Edits to an antibody Fv against an amine oxidase domain-containing protein

Target, an amine oxidase domain-containing protein from Actinomycetes, possibly a single domain of it: MGGQLLRTAYAEPRLRQLFPWVGMAELHFSRCTEPRWTWDIPFIAPMMGGGFFVGGPSRSQSVGPAPTAEAAIAMVVERLPPDCGRAFVGTPEELAEKEQSE

Starting Fv: VH: QVQLVQSGAEVKKPGASVKVSCKAFGYNLTGHIMHWVRQAPGQGLEWVGWINPLIDLINYAQKFQGRVTMTRDTSISTAYMELSRLRSDDTAVYYCARFDTPDPALDIWGQGTMVTVSS VL: DIQMTQSPSSVSASVGDRVTIACRASESVGYLLNWYQQRPGKAPQLLIYAASYLQSGVPSRFSGSGSGTDFTLTINSLQPEDFATYYCQQVVSDTVTFGGGTKLEIK

The predicted pose of the binder on its target:
């Protein structure tokens, strides 16, 4: 995962407040801090020739290619869930319980 | 009943090529990255590479760069790994394995294809 | 590449024993560490993902722990069917790596 992509994500206020994690060079964003993390936000992967692929949030969904880190980040921001705020300290199950009790 | 079914055993001469197929049942091939892993007799697991069958995105282990090609045919739900310029130390069982998300792990493995390279 | 070191390379134990297998990464992998079981003559099977979560169908006598660089797999009350080789695997980098394996022999 390139430093440019991570720096660009950190500069974006709406993503900076989420929990970033990286697996197989894919940059993911979670609404909670503990495994198994949430999977309702698109992810970003580098492409072999340059540029980026934005996919997700489901296993078979594709958003599309992006020529720059900034473009990829913008594509993710456009597709954030409603009321996506600062990452919850806990698991996805704990987050779901908290949201239902409100 | 999700499963991966691989092509049968192969015996090859040094210098030849082999193409192993991996047919997916019970899920959409394009929904998961496919890994290839090999295991020489009596040895551990060695990662060969992966392909994202939805898009033209691949990554090969450096050791195999220039000798391996991973492809797929989504119309028949099949992934392929081709290894060229074979040598005796390529003798191994070759596995395909599905990469699962959101739980990033190889959750379904093919039965393996024995490739024997001997003069 | 992230190097994965397993220890011990082999272990002999009796049915009913508690066995612990270690895996160390050369740099932090967070929680992105998996364990696989491979019985003789069979393909590997996913045992544990994200360091500590049991795959569906895996008996509760298996457990995983750790984060960052140091991980363990524990088998409580060893059974005859646990005779196998165990591999750890990191999935952080785009170049996946496995540990060298730990062969568990049951006396």
């Amino acid at each position: 995962m390139g430093g440019q992509l991570l720096r660009t994500a950190y500069a974006e206020p709406r993503l900076r407040q989420l929990f970033p994690w990286v697996g197989m060079a894919e940059l993911h964003f979670s609404r909670c801090t503990e495994p198994r993390w949430t999977w309702d936000i698109p992810f970003i992967a580098p492409m072999m020739g340059g540029g980026f692929f934005v996919g997700g949030p489901s296993r078979s969904q594709s958003v599309g290619p992006a020529p720059t880190a900034e473009a990829a980040i913008a594509m993710v921001v456009e597709r954030l869930p409603p009321d996506c705020g600062r990452a919850f300290v806990g698991t996805p199950e704990e987050l779901a319980e908290k949201e239902q009790s409100e | 009943q999700v499963q991966l079914v691989q092509s049968g055993a192969e015996v090859k001469k040094p210098g030849a090529s082999v193409k192993v197929s991996c047919k997916a049942f019970g899920y959409n091939l394009t929904g998961h990255i496919m890994h290839w892993v090999r295991q020489a007799p009596g040895q551990g697991l060695e990662w060969v590479g992966w392909i994202n069958p939805l898009i033209d995105l691949i990554n090969y282990a450096q050791k195999f760069q220039g000798r391996v090609t991973m492809t797929r045919d989504t119309s028949i739900s099949t992934a392929y790994m081709e290894l060229s310029r074979l040598r005796s130390d390529d003798t191994a069982v070759y596995y395909c394995a599905r990469f699962d998300t959101p739980d990033p792990a190889l959750d379904i493995w093919g039965q393996g294809t024995m490739v024997t390279v001997s003069s | 590449d992230i190097q994965m070191t397993q220890s011990p390379s082999s272990v002999s134990a009796s049915v009913g024993d508690r066995v612990t297998i270690a895996c160390r990464a050369s740099e932090s992998v967070g929680y992105l560490l998996n364990w696989y079981q491979q019985r003789p003559g069979k393909a590997p099977q996913l045992l544990i993902y994200a360091a500590s979560y049991l795959q569906s169908g895996v008996p509760s006598r298996f457990s995983g722990s750790g984060s960052g660089t140091d991980f363990t797999l524990t088998i409580n009350s060893l059974q005859p069917e646990d005779f196998a080789t165990y591999y750890c695997q990191q999935v952080v980098s785009d170049t996946v790596t496995f540990g060298g394996g730990t062969k568990l022999e049951i006396k």

The site centres on target strand and loop residues from Trp21 to His28 and the loop from Thr33 to Trp39, along with Phe43, Ala45, Pro46, Phe53, Arg59, Ser60 and Thr91 to Glu93. Numbering runs sequentially along each chain and follows no antibody scheme. All structures and binding outcomes here are computed, and none has been measured. Each variant is built on the baseline, the best design so far, and compared with it.

1. Binding after heavy-chain Gly31Tyr + Pro102Arg is predicted to be stronger. The starting Fv has no reliable placement on the target, so there are no old contacts to compare. Now Tyr31 in CDR-H1 makes a backbone hydrogen bond to target Arg59 and rests against Ser60, while Arg102 in CDR-H3 lies on target Trp39. Both larger side chains plausibly add contact surface, though their contributions cannot be separated. This variant becomes the baseline.

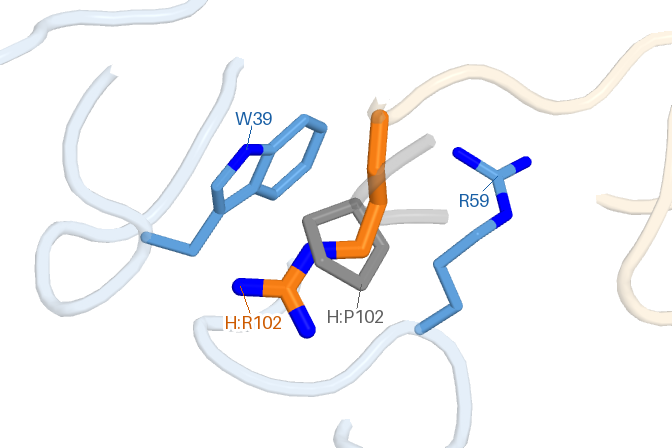
Heavy-chain Pro102Arg, with the old side chain in gray, the new one in orange, and target Trp39 and Arg59 in blue. Here and below, any dashes link polar atoms that lie close in one sampled model; the text goes by what most predictions agree on, which may be fewer bonds.

2. The light-chain Val91Tyr + Asp94Met change seems to hurt predicted binding. In the baseline CDR-L3, Val91 grazes target Val22 and Met24, and Asp94 hydrogen-bonds to the backbone of target Ala25. The variant cannot be placed with confidence. Methionine is a poor substitute for that hydrogen-bond acceptor, and tyrosine may be too large beside target Met24. Neither edit is kept.

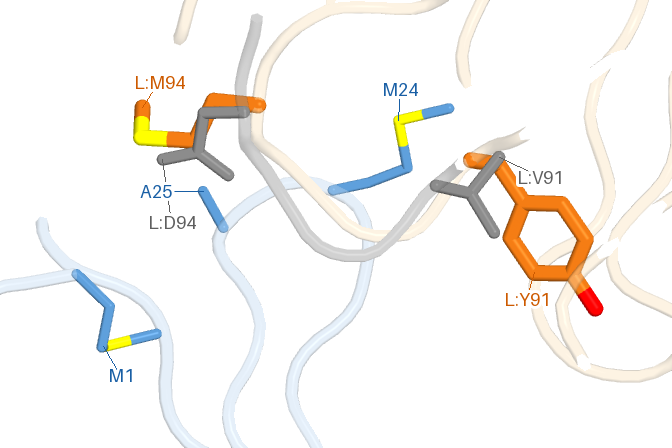
Light-chain Val91Tyr + Asp94Met with target Met1, Met24 and Ala25.

3. With heavy-chain Trp50Arg + Leu54Arg in place, the modelled binder appears to fall far short of the baseline. These CDR-H2 residues cover nonpolar surface, Trp50 on target Met24 and Leu54 on target Phe43 and Phe53. With two arginines, no dependable complex emerges, probably because burying charge against these side chains is costly. The baseline stands.

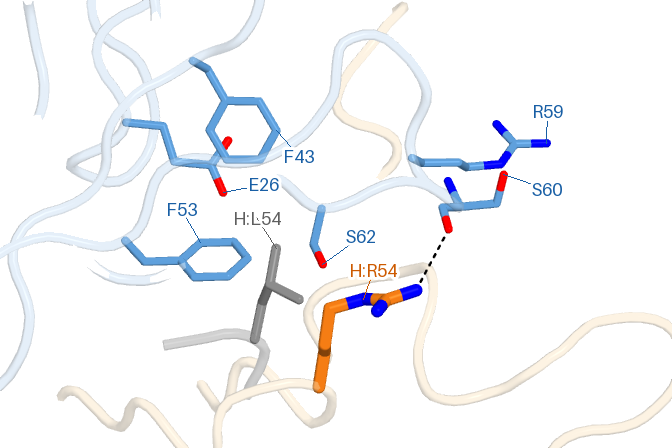
Heavy-chain Leu54Arg with target Glu26, Phe43, Phe53 and Arg59.

4. Heavy-chain Phe99Tyr + light-chain Tyr53Arg renders the Fv a stronger binder in the prediction. Heavy-chain residue 99, in CDR-H3, meets target Met24 with either ring. In CDR-L2, Arg53 keeps the tyrosine's hydrogen bond to the target Pro35 backbone, shifts its packing from target Pro35 to Arg36, and adds a salt bridge to target Glu93. Heavy-chain Asp103 also replaces light-chain Tyr49 against target Arg36. The salt bridge is a plausible source of the gain, but neither edit is tested alone. Both are carried forward.

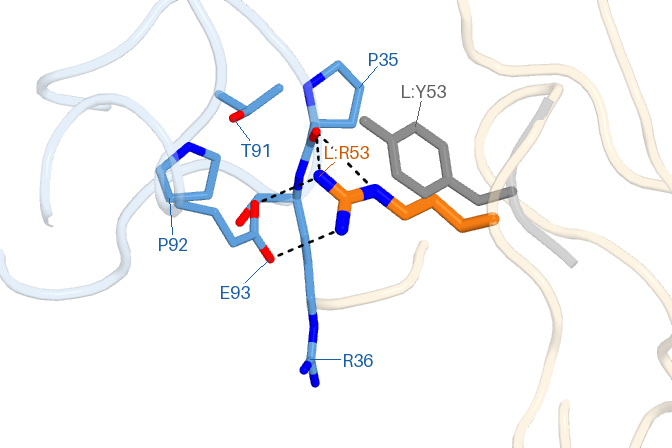
Light-chain Tyr53Arg with target Pro35, Arg36 and Glu93.

5. What heavy-chain Ile55Asp + light-chain Val96Leu produces is much weaker computed binding. Ile55 in CDR-H2 sits against target Ala45 and Phe53, and Val96 in CDR-L3 against target Met24. After the edits, the binding arrangement is uncertain. Aspartate brings charge to a hydrophobic patch and leucine adds bulk beside the methionine, so either could be responsible. Both are dropped.

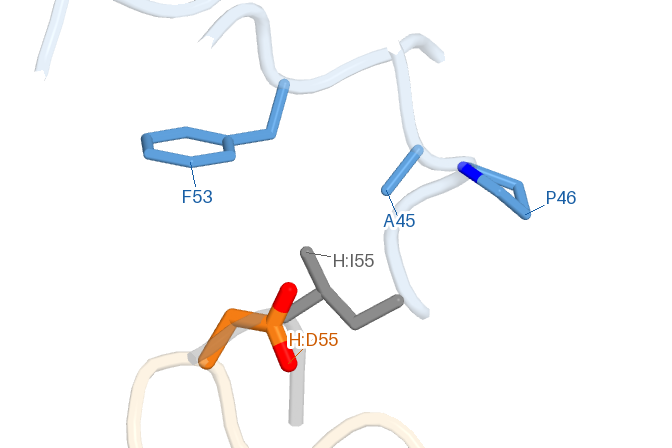
Heavy-chain Ile55Asp with target Ala45, Pro46 and Phe53.

6. Predicted affinity following heavy-chain Ile33Met + light-chain Val96Tyr turns out far lower. Ile33 in CDR-H1 and Val96 in CDR-L3 both touch target Met24 in the baseline, and the variant finds no convincing fit. The two chains seem to form a pocket around that methionine, which longer or bulkier side chains may partly fill. The baseline is unchanged.

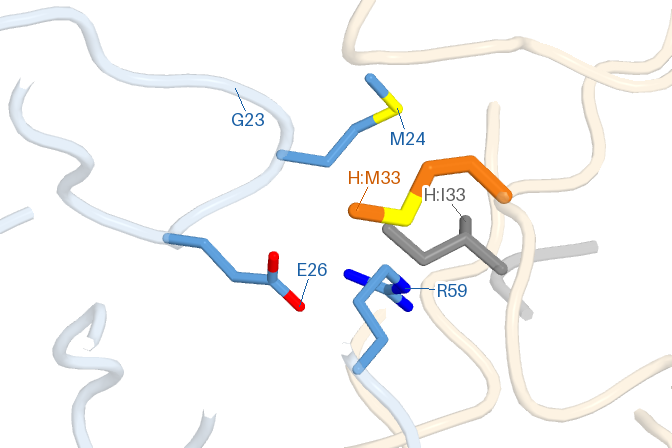
Heavy-chain Ile33Met with target Gly23, Met24, Glu26 and Arg59.

7. Binding after heavy-chain Pro104Gln is computed to be stronger. The CDR-H3 proline only brushes target Trp37, whereas glutamine settles against target Trp21. Nearby, heavy-chain Thr101 gains packing against target Arg59, and heavy-chain Arg102 gains a hydrogen bond to the target Trp37 backbone. The gain belongs to this one edit, perhaps because glutamine reaches farther and frees the loop from proline's backbone constraint. Gln104 joins the baseline.

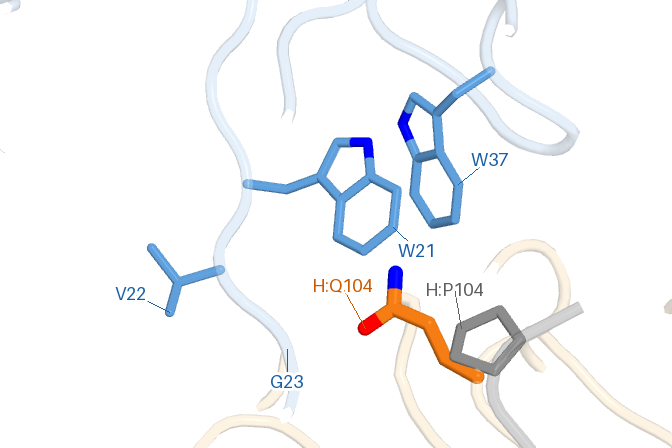
Heavy-chain Pro104Gln with target Trp21, Val22, Gly23 and Trp37.

8. The heavy-chain Thr101Tyr + light-chain Tyr49Gln change seems to hurt binding in the model. Thr101 in CDR-H3 nestles among target Trp21, His28, Trp39 and Arg59, hydrogen-bonding to the last. Tyrosine bonds to target Glu26 instead and gives up Trp21 and His28, while heavy-chain Arg102 loses its bond to target Trp37. Light-chain framework residue 49 has only marginal contact with target Arg36 either way, so displacement of CDR-H3 by the larger ring is a reasonable guess. Neither edit is retained.

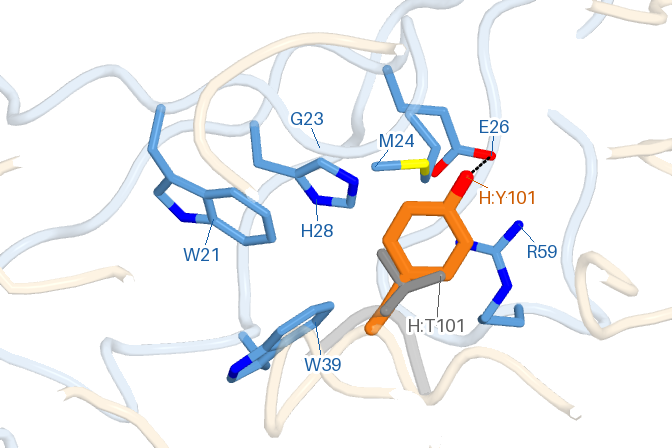
Heavy-chain Thr101Tyr with target Trp21, Glu26, His28, Trp39 and Arg59.

9. With heavy-chain Arg102Glu + light-chain Arg53Tyr in place, the binder is predicted to underperform the baseline by a wide margin. Glu102 still lies on target Trp39 but lacks the arginine's hydrogen bonds to the backbone of target Arg36 and Trp37. Tyr53 keeps the bond to target Pro35 but forfeits the salt bridge to Glu93. Both losses may matter, since glutamate cannot donate to backbone carbonyls and tyrosine offers no positive charge. The arginines stay.

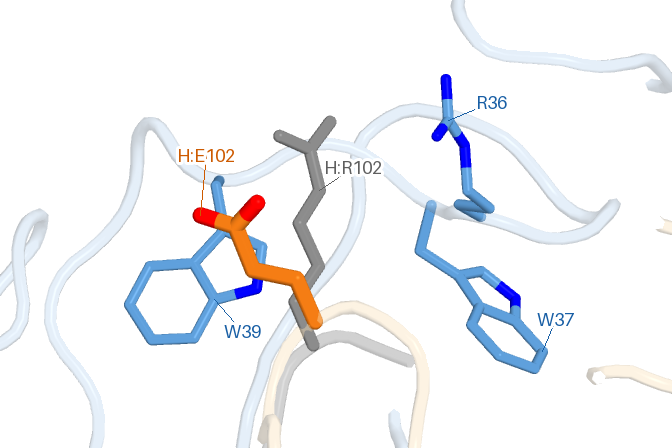
Heavy-chain Arg102Glu with target Arg36, Trp37 and Trp39.

10. Light-chain Leu32Ala + Val92Gly renders the modelled Fv more potent at binding the target. Leu32 in CDR-L1 leans on target Trp37 and Val92 in CDR-L3 skims target Val22, and neither replacement holds a steady contact. The gains lie elsewhere: heavy-chain Gln104 hydrogen-bonds to target Trp37, and light-chain Tyr31 and Val91 meet target Glu34 and Met24 respectively, although heavy-chain Thr101 leaves target Trp21. Trimming these side chains may let their neighbours seat more closely. Both edits enter the baseline.

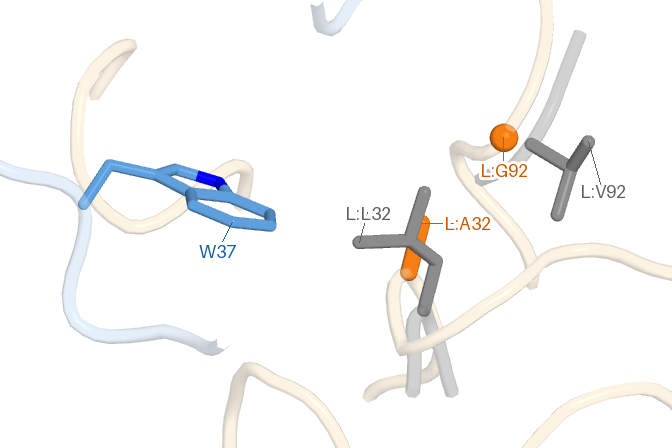
Light-chain Leu32Ala + Val92Gly with target Trp37.

11. What heavy-chain Gln104Pro + light-chain Arg53Tyr produces is far weaker predicted binding. Both edits restore starting residues. Pro104 touches target Trp37 but loses glutamine's hydrogen bond to it and the contact with target Trp21. Tyr53 gives up target Arg36 and Glu93. Heavy-chain Thr101 and Arg102 also lose packing against target Arg59 and Arg36 respectively. This agrees with variants 4 and 7, and the baseline holds.

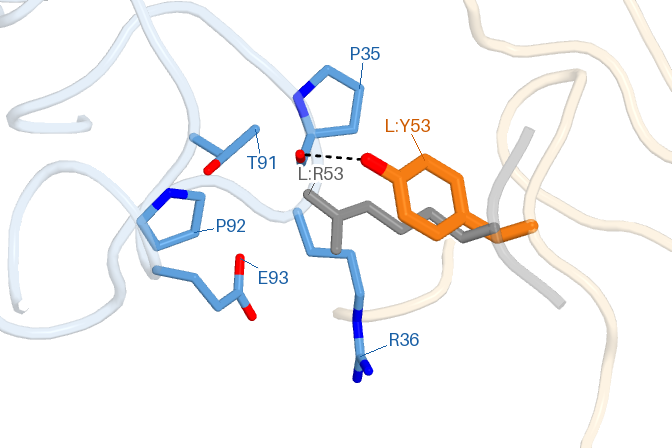
Light-chain Arg53Tyr with target Pro35, Arg36 and Glu93.

12. Computed affinity following heavy-chain Asp56Trp + Tyr99Val turns out much lower. Asp56 in CDR-H2 hardly reaches target Met48, while Tyr99 lines the pocket for target Met24. The variant yields no trustworthy placement. Valine may remove an aromatic wall of the pocket, or tryptophan may crowd the edge of the site. Both are discarded.

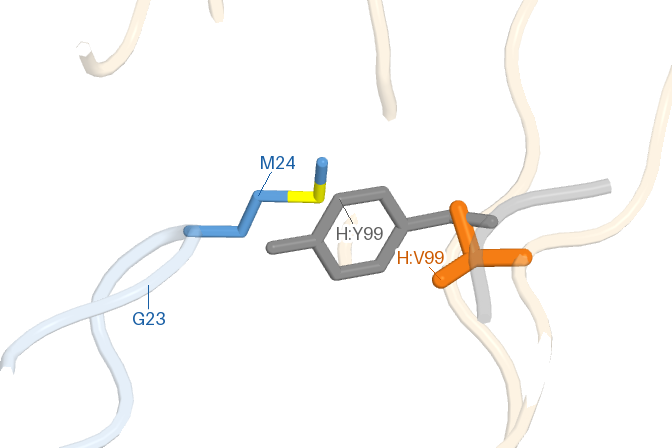
Heavy-chain Tyr99Val with target Gly23 and Met24.

13. Binding after light-chain Val96Phe is expected to be far weaker. Valine now makes only light contact with target Met24, and phenylalanine presses against it. Although heavy-chain Thr101 and Gln104 gain packing against target Trp21 and Trp37, Thr101 loses its hydrogen bond and packing with target Arg59, and heavy-chain Arg102 loses its bond to target Trp37. Added bulk here seems to shift the target against CDR-H3, which also fits the leucine and tyrosine of variants 5 and 6. Val96 stays.

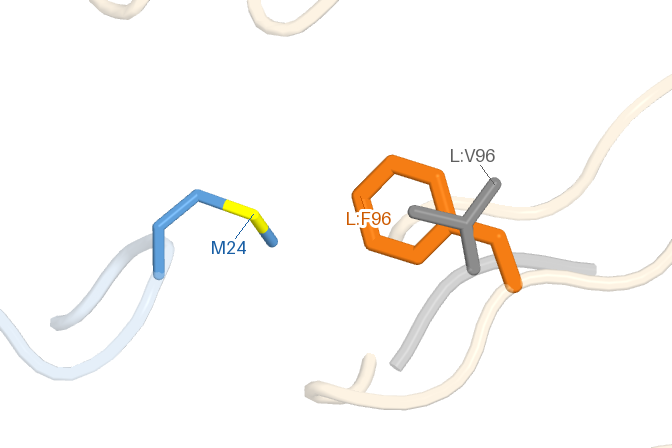
Light-chain Val96Phe with target Met24.

14. The heavy-chain Tyr99Phe + Arg102Glu change seems to hurt modelled binding severely. Residue 99 still contacts target Met24. Glu102 turns a close pairing of like charges with target Arg36 into a salt bridge, which looks attractive. However, it loses the packing against target Arg36 and the bond to the Trp37 backbone. Heavy-chain Gln104 also loses its bond to target Trp37, and light-chain Tyr31 leaves target Glu34. That network may be worth more than the charge match. The baseline is kept.

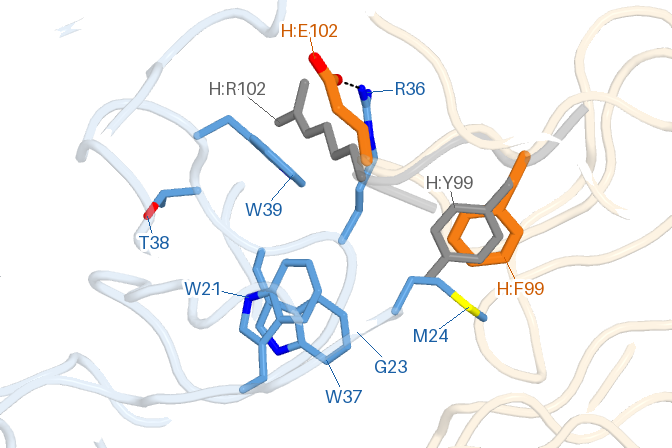
Heavy-chain Tyr99Phe + Arg102Glu with target Met24, Arg36, Trp37 and Trp39.

15. With heavy-chain Arg102Pro + light-chain Arg53Tyr in place, predicted binding falls far below the baseline. Pro102 retains only the contact with target Trp39, and Tyr53 only those with target Pro35. Light-chain Tyr49 returns to target Arg36, while light-chain Tyr31 leaves target Glu34. As in variant 9, losing the target Trp37 backbone bond and the Glu93 salt bridge is a likely explanation. Neither reversion is adopted.

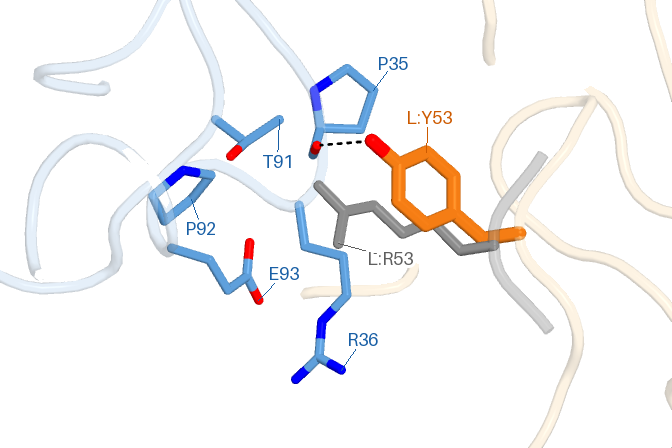
Light-chain Arg53Tyr with target Pro35, Arg36 and Thr91 to Glu93.

16. Heavy-chain Leu54Tyr + Ile55Thr renders the binder less potent at binding in the prediction. Both original residues rest on target Phe53. Tyr54 stays there, but Thr55 moves to target Met47 and forms a backbone-to-backbone hydrogen bond with Met48. Other contacts appear, including heavy-chain Asp56 on target Met48, yet heavy-chain Gln104 loses its bond to target Trp37, and packing at target Arg59 and Glu34 is reduced. The more polar pair may draw CDR-H2 out of position. The edits are set aside.

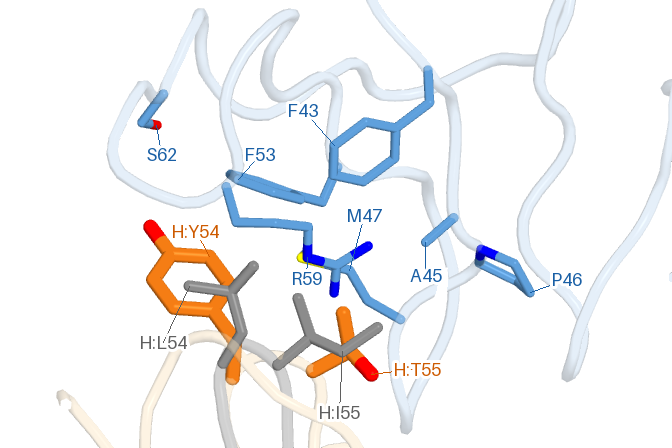
Heavy-chain Leu54Tyr + Ile55Thr with target Phe43, Ala45, Pro46, Met47 and Phe53.

The best design is variant 10, which has a confidently modelled interface and is predicted to bind far better than the start. It carries heavy-chain Gly31Tyr + Phe99Tyr + Pro102Arg + Pro104Gln and light-chain Leu32Ala + Tyr53Arg + Val92Gly.

Final Fv: VH: QVQLVQSGAEVKKPGASVKVSCKAFGYNLTYHIMHWVRQAPGQGLEWVGWINPLIDLINYAQKFQGRVTMTRDTSISTAYMELSRLRSDDTAVYYCARYDTRDQALDIWGQGTMVTVSS VL: DIQMTQSPSSVSASVGDRVTIACRASESVGYALNWYQQRPGKAPQLLIYAASRLQSGVPSRFSGSGSGTDFTLTINSLQPEDFATYYCQQVGSDTVTFGGGTKLEIK

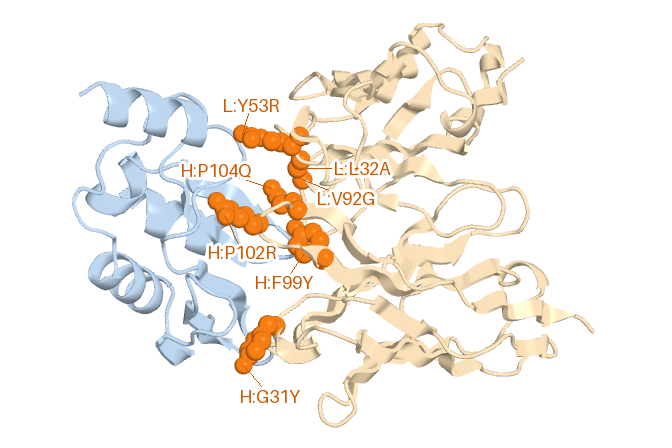
The final complex, with the target in pale blue, the binder in pale orange and the side chains that differ from the start as orange spheres.

The predictions favor an uncrowded pocket for target Met24, lined by heavy-chain Ile33, His35, Trp50 and an aromatic residue 99, with small valines at light-chain 91 and 96. Beside it, light-chain Asp94 and heavy-chain Asn52 hydrogen-bond to target Ala25 and Glu26. Aliphatic residues at heavy-chain 54, 55 and 57 cover target Phe53 and Pro46, and heavy-chain Tyr31 and a compact, polar Thr101 engage target Arg59.

Along target Pro35 to Trp39, they favor long hydrogen-bonding side chains: heavy-chain Arg102 and Gln104, and light-chain Arg53, which also pairs with target Glu93. Heavy-chain Asp103 supplies the countercharge for target Arg36, and small residues at light-chain 32 and 92 appear to leave useful room.

They disfavor extra bulk around target Met24, charge on the hydrophobic patches, and trading heavy-chain Arg102's hydrogen bonding for a salt bridge. Only the preferences at heavy-chain 104 and light-chain 96 rest on single edits, and the others are inferred from paired edits or modelled contacts.